# Substitutions in a minibinder against a benzoate catabolism regulator

The starting design is a 66-residue helical minibinder that lays its first two helices against the anaerobic benzoate catabolism transcriptional regulator from Actinomycetota.

Target sequence: MSGNADREYVIRGPQSFGMALREFRLRRGLTQAELAKTSGLHRSYLSELERGSTTDAVRYLVLACRALDLEIVLRPREGARKNGA

Starting binder: SEEASRALLALLQAVYRKYGISKRDGQVFLLLIYLAVDDPEELRRLIEEFRRFVDEERERRRREAA

The binder's first helix and the following loop cover target Tyr60 and Leu61. Its second helix runs across a largely hydrophobic surface that includes target Phe17, Leu21, Leu41 and Ala57.

All structures and outcomes here come from computation, not from measurement. Each trial alters the binder and is compared with the reference, the best design so far.

## Leu12→Phe

Is Leu12→Phe a predicted improvement over the starting design?

No, it is on par, and leucine stays. Either side chain rests against target Leu61 from the first helix, so the larger ring appears to add nothing useful.

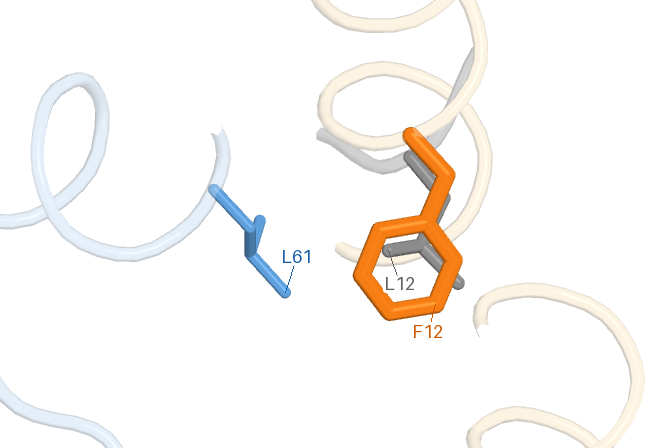
Binder Leu12→Phe, with the old side chain in gray, the new one in orange and target Leu61 in blue. Here and below, any dashes link polar atoms that lie close in one sampled model; some don't hold up in repeat predictions, and the text doesn't count them.

## Asp25→Val

Is the Asp25→Val version expected to bind better than the reference?

No, it is predicted to be a poorer binder. On the second helix, Asp25 hydrogen-bonds to target Tyr45 but lies near the like charge of target Asp56. Valine removes both the charge and the hydrogen-bonding group, and the binder can no longer be placed reliably. Polar contact may matter more here than relief from repulsion.

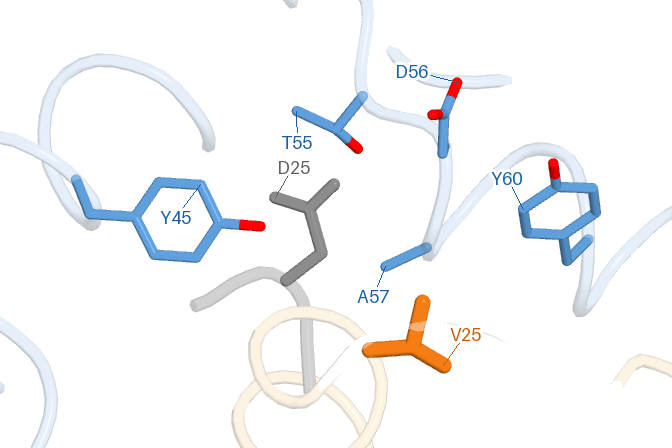
Asp25→Val beside target Tyr45, Thr55, Asp56 and Ala57.

## Leu31→Met

Is Leu31→Met a gain, a loss or neutral for predicted binding?

A loss. Leu31, on the second helix, nestles among target Phe17, Leu21 and Leu41. With methionine the binding mode is uncertain. Its flexible, unbranched chain may fill this hydrophobic patch less snugly.

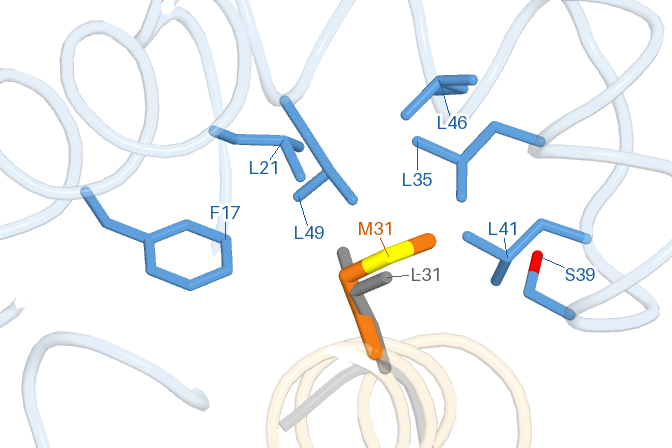
Leu31→Met among target Phe17, Leu21, Leu35 and Leu41.

## Tyr19→Ile

Does Tyr19→Ile improve on the reference's modelled binding?

No, it is a step backward. Tyr19, late in the first helix, lies against target Tyr60, whereas the isoleucine variant has no dependable placement. A shorter, branched side chain probably cannot replace the contact between two aromatic residues.

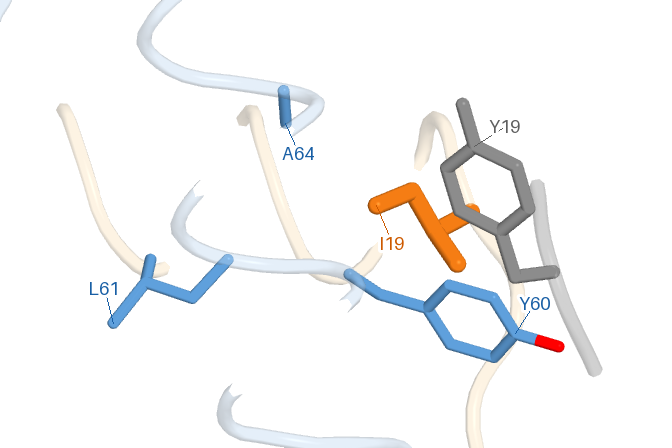
Tyr19→Ile near target Tyr60, Leu61 and Ala64.

## Phe29→Tyr and Leu35→Val

Do Phe29→Tyr and Leu35→Val make a better predicted binder?

Yes, and the pair becomes the reference. Both sit on the second helix. Tyr29 keeps phenylalanine's contacts with target Ala57 and Leu61 and adds a hydrogen bond to the Ala57 backbone. Binder Leu35 only grazes target Leu21 and Leu74, while valine settles against target Leu21 and Phe24.

The binder also shifts. Its Leu31 reaches target Leu35 and Leu46, and its Tyr34 backbone bonds to target Arg28. In exchange, binder Ile21 leaves target Ala57, and binder Asp25 loses its bond to target Tyr45. This trial alone cannot divide the credit.

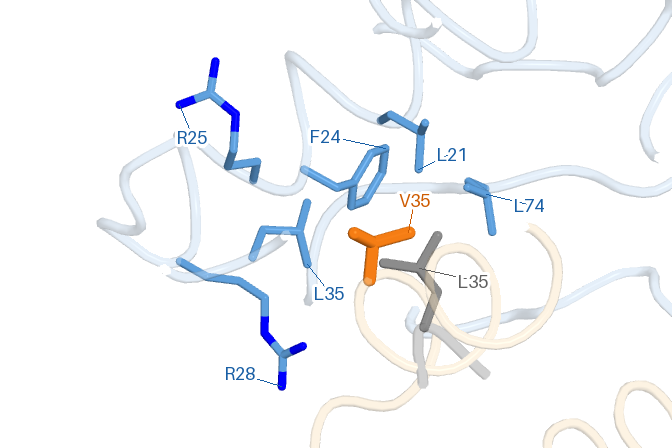
Leu35→Val facing target Leu21, Phe24, Arg28 and Leu74.

## Val28→Trp

Does Val28→Trp count as a gain, a loss or neutral for computed binding?

A large loss. Val28 sits in the middle of the second helix's binding face, against target Phe17 and Ala57. Tryptophan yields no convincing complex, probably because its double ring cannot fit where the two proteins come so close.

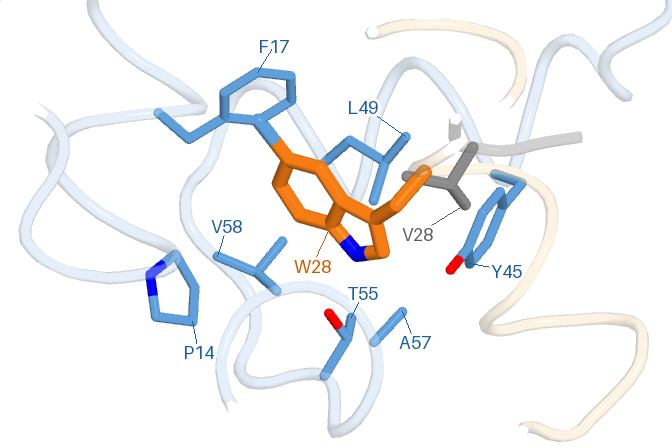
Val28→Trp amid target Phe17, Tyr45, Leu49 and Ala57.

## Lys18→Ala and Tyr34→Gln

Are Lys18→Ala and Tyr34→Gln together a predicted improvement?

No, they are a step backward. Position 18, on the first helix, makes no lasting target contact with either side chain. On the second helix, Tyr34 lies against target Leu30, Leu35 and Thr38, with its backbone bonded to target Arg28. Glutamine hydrogen-bonds to target Thr38 and touches Ser39, but gives up the leucines and the arginine. The lost contacts plausibly outweigh the new ones, though an effect of Lys18→Ala cannot be excluded.

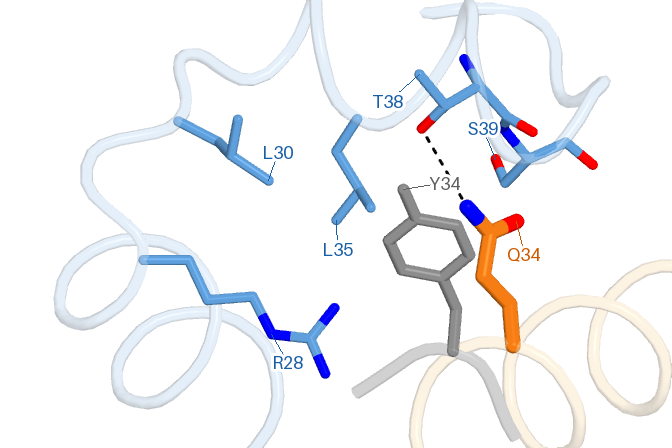
Tyr34→Gln beside target Arg28, Leu30, Leu35, Thr38 and Ser39.

## Asp25→Ala and Val35→Ala

Is the version with Asp25→Ala and Val35→Ala expected to be the better binder?

No, it is predicted to be poorer. Asp25 rests on target Ala57, while alanine merely brushes that residue and target Tyr45. At binder position 35, alanine loses valine's hold on target Leu21 and Phe24. Binder Ile21 regains target Ala57, but contacts with target Leu46 and Leu30 disappear. Both alanines seem too small, and either could be responsible.

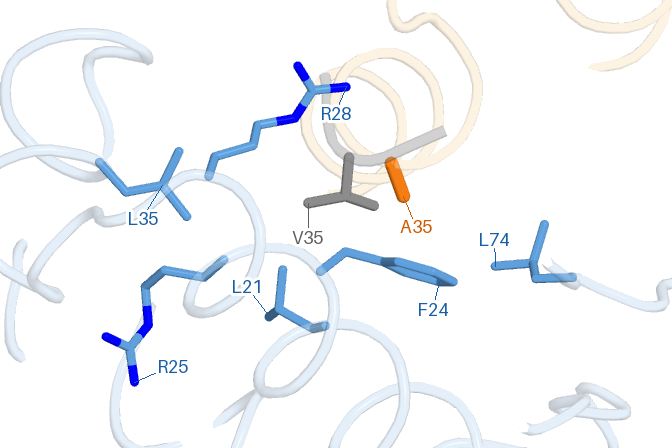
Val35→Ala opposite target Leu21, Phe24 and Arg28.

## Ala4→Leu and Asp25→Glu

Do Ala4→Leu and Asp25→Glu bring a gain, a loss or no change in predicted binding?

A gain, and both enter the reference. Glu25 keeps aspartate's contact with target Ala57 and adds hydrogen bonds to that residue's backbone and to target Thr55. Its charge also no longer sits close to target Asp56. Position 4, early in the first helix, has no consistent target contact before or after. The contacts point toward glutamate, but neither substitution is tested alone here.

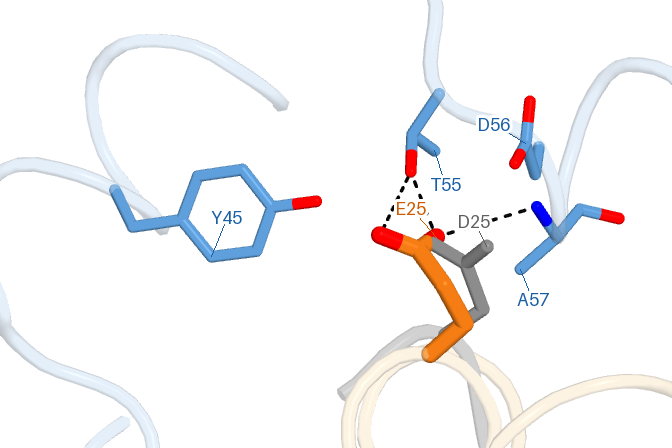
Asp25→Glu near target Tyr45, Thr55, Asp56 and Ala57.

## Val35→Leu

Is Val35→Leu an improvement in modelled binding?

No, it is a step backward. Both side chains meet target Leu21 and Phe24, but leucine touches target Leu74 in place of target Leu35. This reversal shows that valine itself contributes to the prediction, perhaps because its compact shape lets the second helix seat more closely.

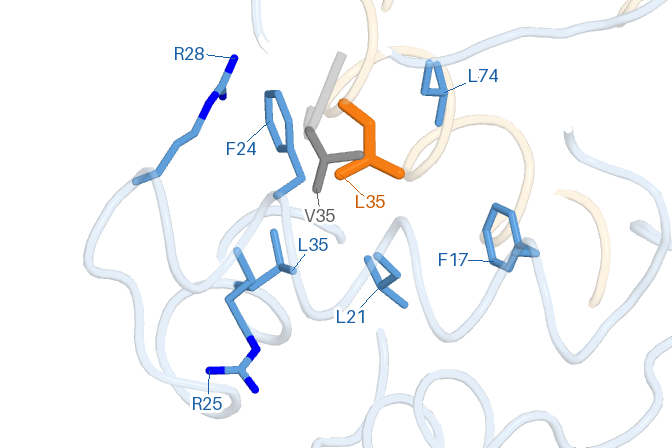
Val35→Leu among target Leu21, Phe24, Leu35 and Leu74.

## Tyr29→Trp

Is the Tyr29→Trp version predicted to bind better than the reference?

No, it comes out far poorer. Tyr29 combines packing against target Ala57 and Leu61 with a bond to the Ala57 backbone. With tryptophan, no trustworthy arrangement emerges. Its bulkier ring, which lacks the hydroxyl, probably cannot reproduce that fit.

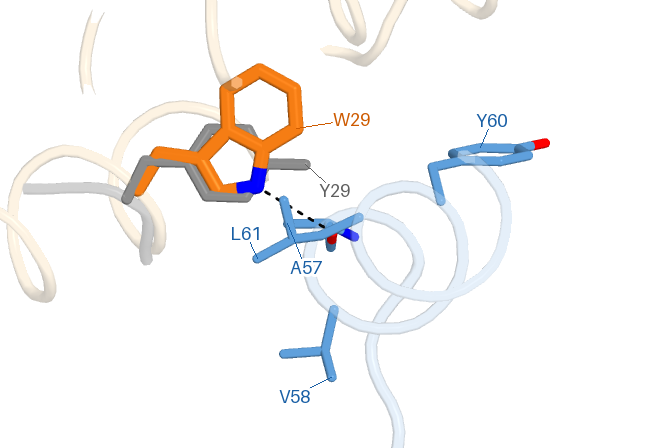
Tyr29→Trp beside target Ala57, Val58, Tyr60 and Leu61.

## Leu11→Phe

For predicted binding, is Leu11→Phe a gain, a loss or neutral?

A large loss. Leu11, on the first helix, touches target Leu61 and Ile72. Phenylalanine keeps the former and trades the latter for target Ala64, Cys65 and Leu68. Binder Arg24 gains contact with target Tyr45 and a salt bridge to target Glu48, and binder Ile21 meets target Ala57. However, binder Leu31 and Tyr34 lose target Leu35 and Thr38, respectively. The ring may nudge the binder off its seat, but the contacts do not explain so large a drop.

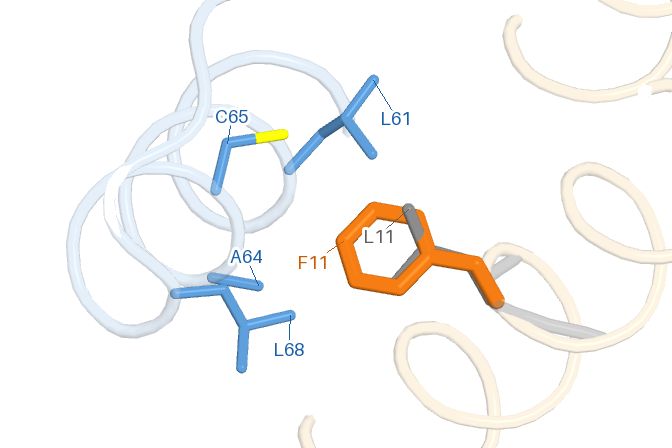
Leu11→Phe near target Leu61, Ala64, Cys65 and Leu68, with the old binder laid onto the new pose.

## Glu25→Gln and Tyr29→Asn

Do Glu25→Gln and Tyr29→Asn improve computed binding?

No, they are a long step backward. In the reference, both residues bond to the backbone of target Ala57, and Glu25 also bonds to target Thr55. The variant's position on the target is unresolved. Glutamine removes the charge, and asparagine lacks tyrosine's reach and ring, so either or both could undo this anchor.

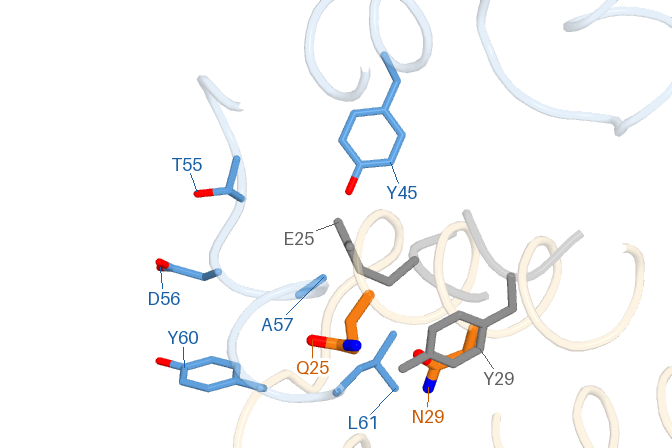
Glu25→Gln and Tyr29→Asn around target Thr55, Asp56, Ala57 and Leu61.

## Val15→Ile and Tyr29→Asn

Is a binder carrying Val15→Ile and Tyr29→Asn expected to outdo the reference?

No, it is predicted to be far poorer and has no well-defined placement. Val15, on the first helix, fits against target Tyr60 and Leu61, where isoleucine might be crowded. Asparagine again removes the ring that covers target Ala57 and Leu61. Its presence in both setbacks makes Tyr29→Asn the likelier cause, without isolating it.

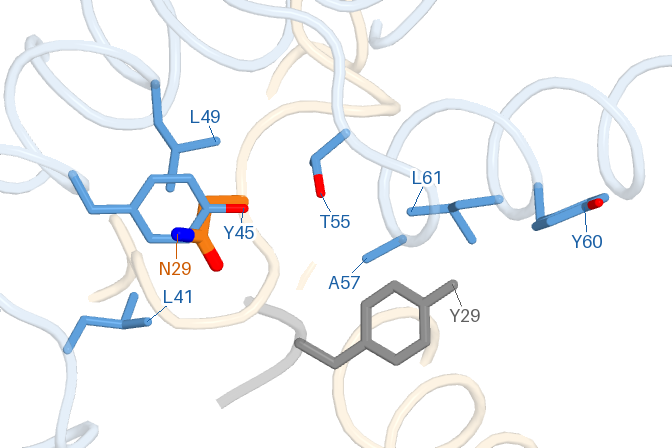
Tyr29→Asn near target Ala57, Tyr60 and Leu61, with the variant laid onto the earlier design's pose.

## Glu25→Lys

Is Glu25→Lys a predicted gain, a loss or neutral?

A large loss, with no reliable model of the complex. Glutamate can accept hydrogen bonds from target Thr55 and the Ala57 backbone, whereas lysine's charged tip can only donate them. That may outweigh any attraction to nearby target Asp56.

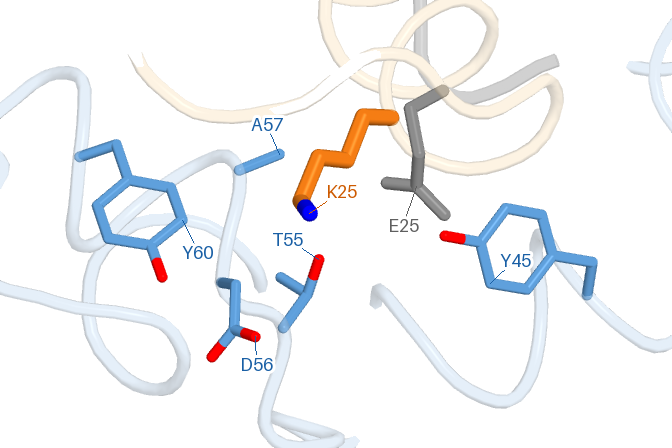
Glu25→Lys beside target Thr55, Asp56 and Ala57.

## Ile21→Leu

Is Ile21→Leu a predicted improvement over the reference?

Yes, and it is carried forward. Either residue touches target Tyr60 from the loop between the first two helices. The differences lie elsewhere: binder Arg24 meets target Tyr45, and binder Gln27 bonds to the backbone of target Ser39. Meanwhile, binder Glu25 loses its bond to the target Ala57 backbone and sits near target Asp56. Leucine's different branching may let the second helix settle more favorably overall.

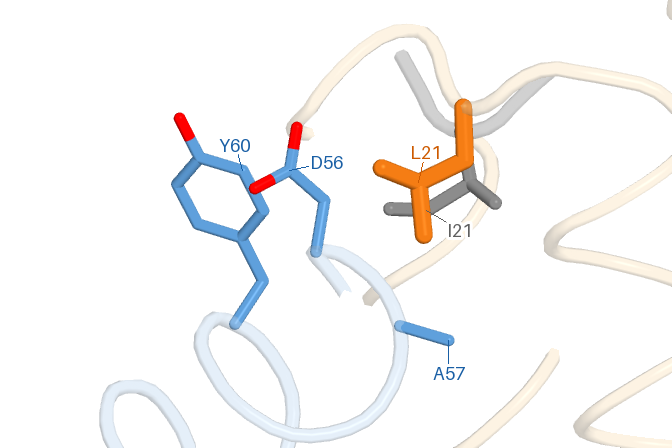
Ile21→Leu next to target Asp56, Ala57 and Tyr60.

## Glu25→Asp

Is the Glu25→Asp version expected to be the better binder?

Yes, it is predicted to be better and becomes the reference. Both acids lie against target Asp56 and Ala57, but aspartate restores the hydrogen bonds to target Thr55 and the Ala57 backbone. The like charges remain close, and binder Tyr34 loses its packing against target Arg28. The shorter acid seems to suit the present geometry, suggesting that the preferred length depends on the surrounding design.

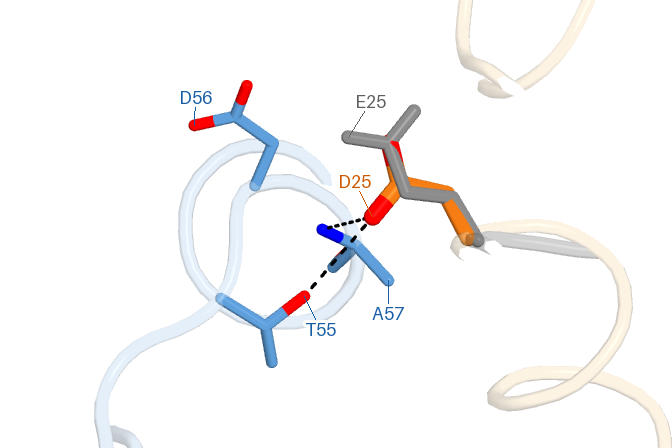
Glu25→Asp with target Thr55, Asp56 and Ala57.

## Gln27→His and Ala36→Pro

Do Gln27→His and Ala36→Pro amount to a gain, a loss or no change in modelled binding?

A large loss, leaving the binding mode in doubt. On the second helix, Gln27 bonds to the backbone of target Ser39 and rests against target Leu41, while Ala36 only skims target Arg28, Leu74 and Ala80. Histidine may miss the hydrogen bond, and proline may distort the end of the helix. Their effects cannot be separated.

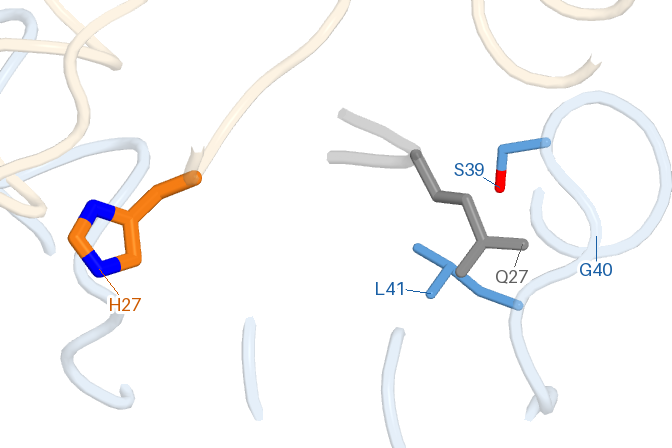
Gln27→His near target Ser39, Gly40 and Leu41, with the variant laid onto the earlier design's pose.

## The resulting design

The best design carries Ala4→Leu, Ile21→Leu, Phe29→Tyr and Leu35→Val, with position 25 back at aspartate. Its predicted binding is far better than the starting design's, and its interface is modelled with confidence.

Final binder: SEELSRALLALLQAVYRKYGLSKRDGQVYLLLIYVAVDDPEELRRLIEEFRRFVDEERERRRREAA

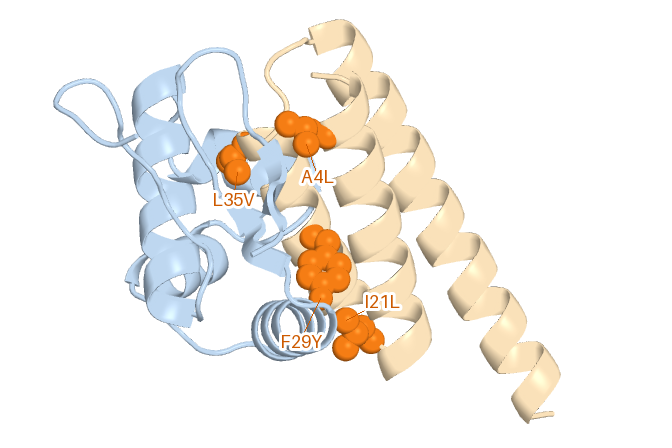
The final complex, with the target in pale blue, the binder in pale orange and side chains that differ from the start as orange spheres.

## What this target wants from a binder

The predictions favor hydrophobic side chains of closely matched size. On the binder's first helix and loop, Leu11, Val15, Tyr19 and Leu21 cover the patch around target Tyr60 and Leu61, while position 12 accepts leucine or phenylalanine. On its second helix, compact valines at 28 and 35 and leucine at 31 cover target Phe17, Leu21 and Phe24, and binder Tyr34 lies over target Leu30 and Leu35. Binder Leu4 reaches target Arg81 in the final model, though its own contribution is unknown.

They also favor hydrogen bonds to the target backbone: an acid at binder position 25 and tyrosine at 29 both engage target Ala57, and binder Gln27 engages target Ser39. A salt bridge from binder Asp38 to target Arg28 is present but untested.

The predictions disfavor larger rings at binder positions 11, 28 and 29, valine or lysine at 25, isoleucine at 19, methionine at 31 and leucine at 35. Asparagine at 29, glutamine at 34, alanine at 35 and proline at 36 are also suspect, although each is seen only alongside another substitution.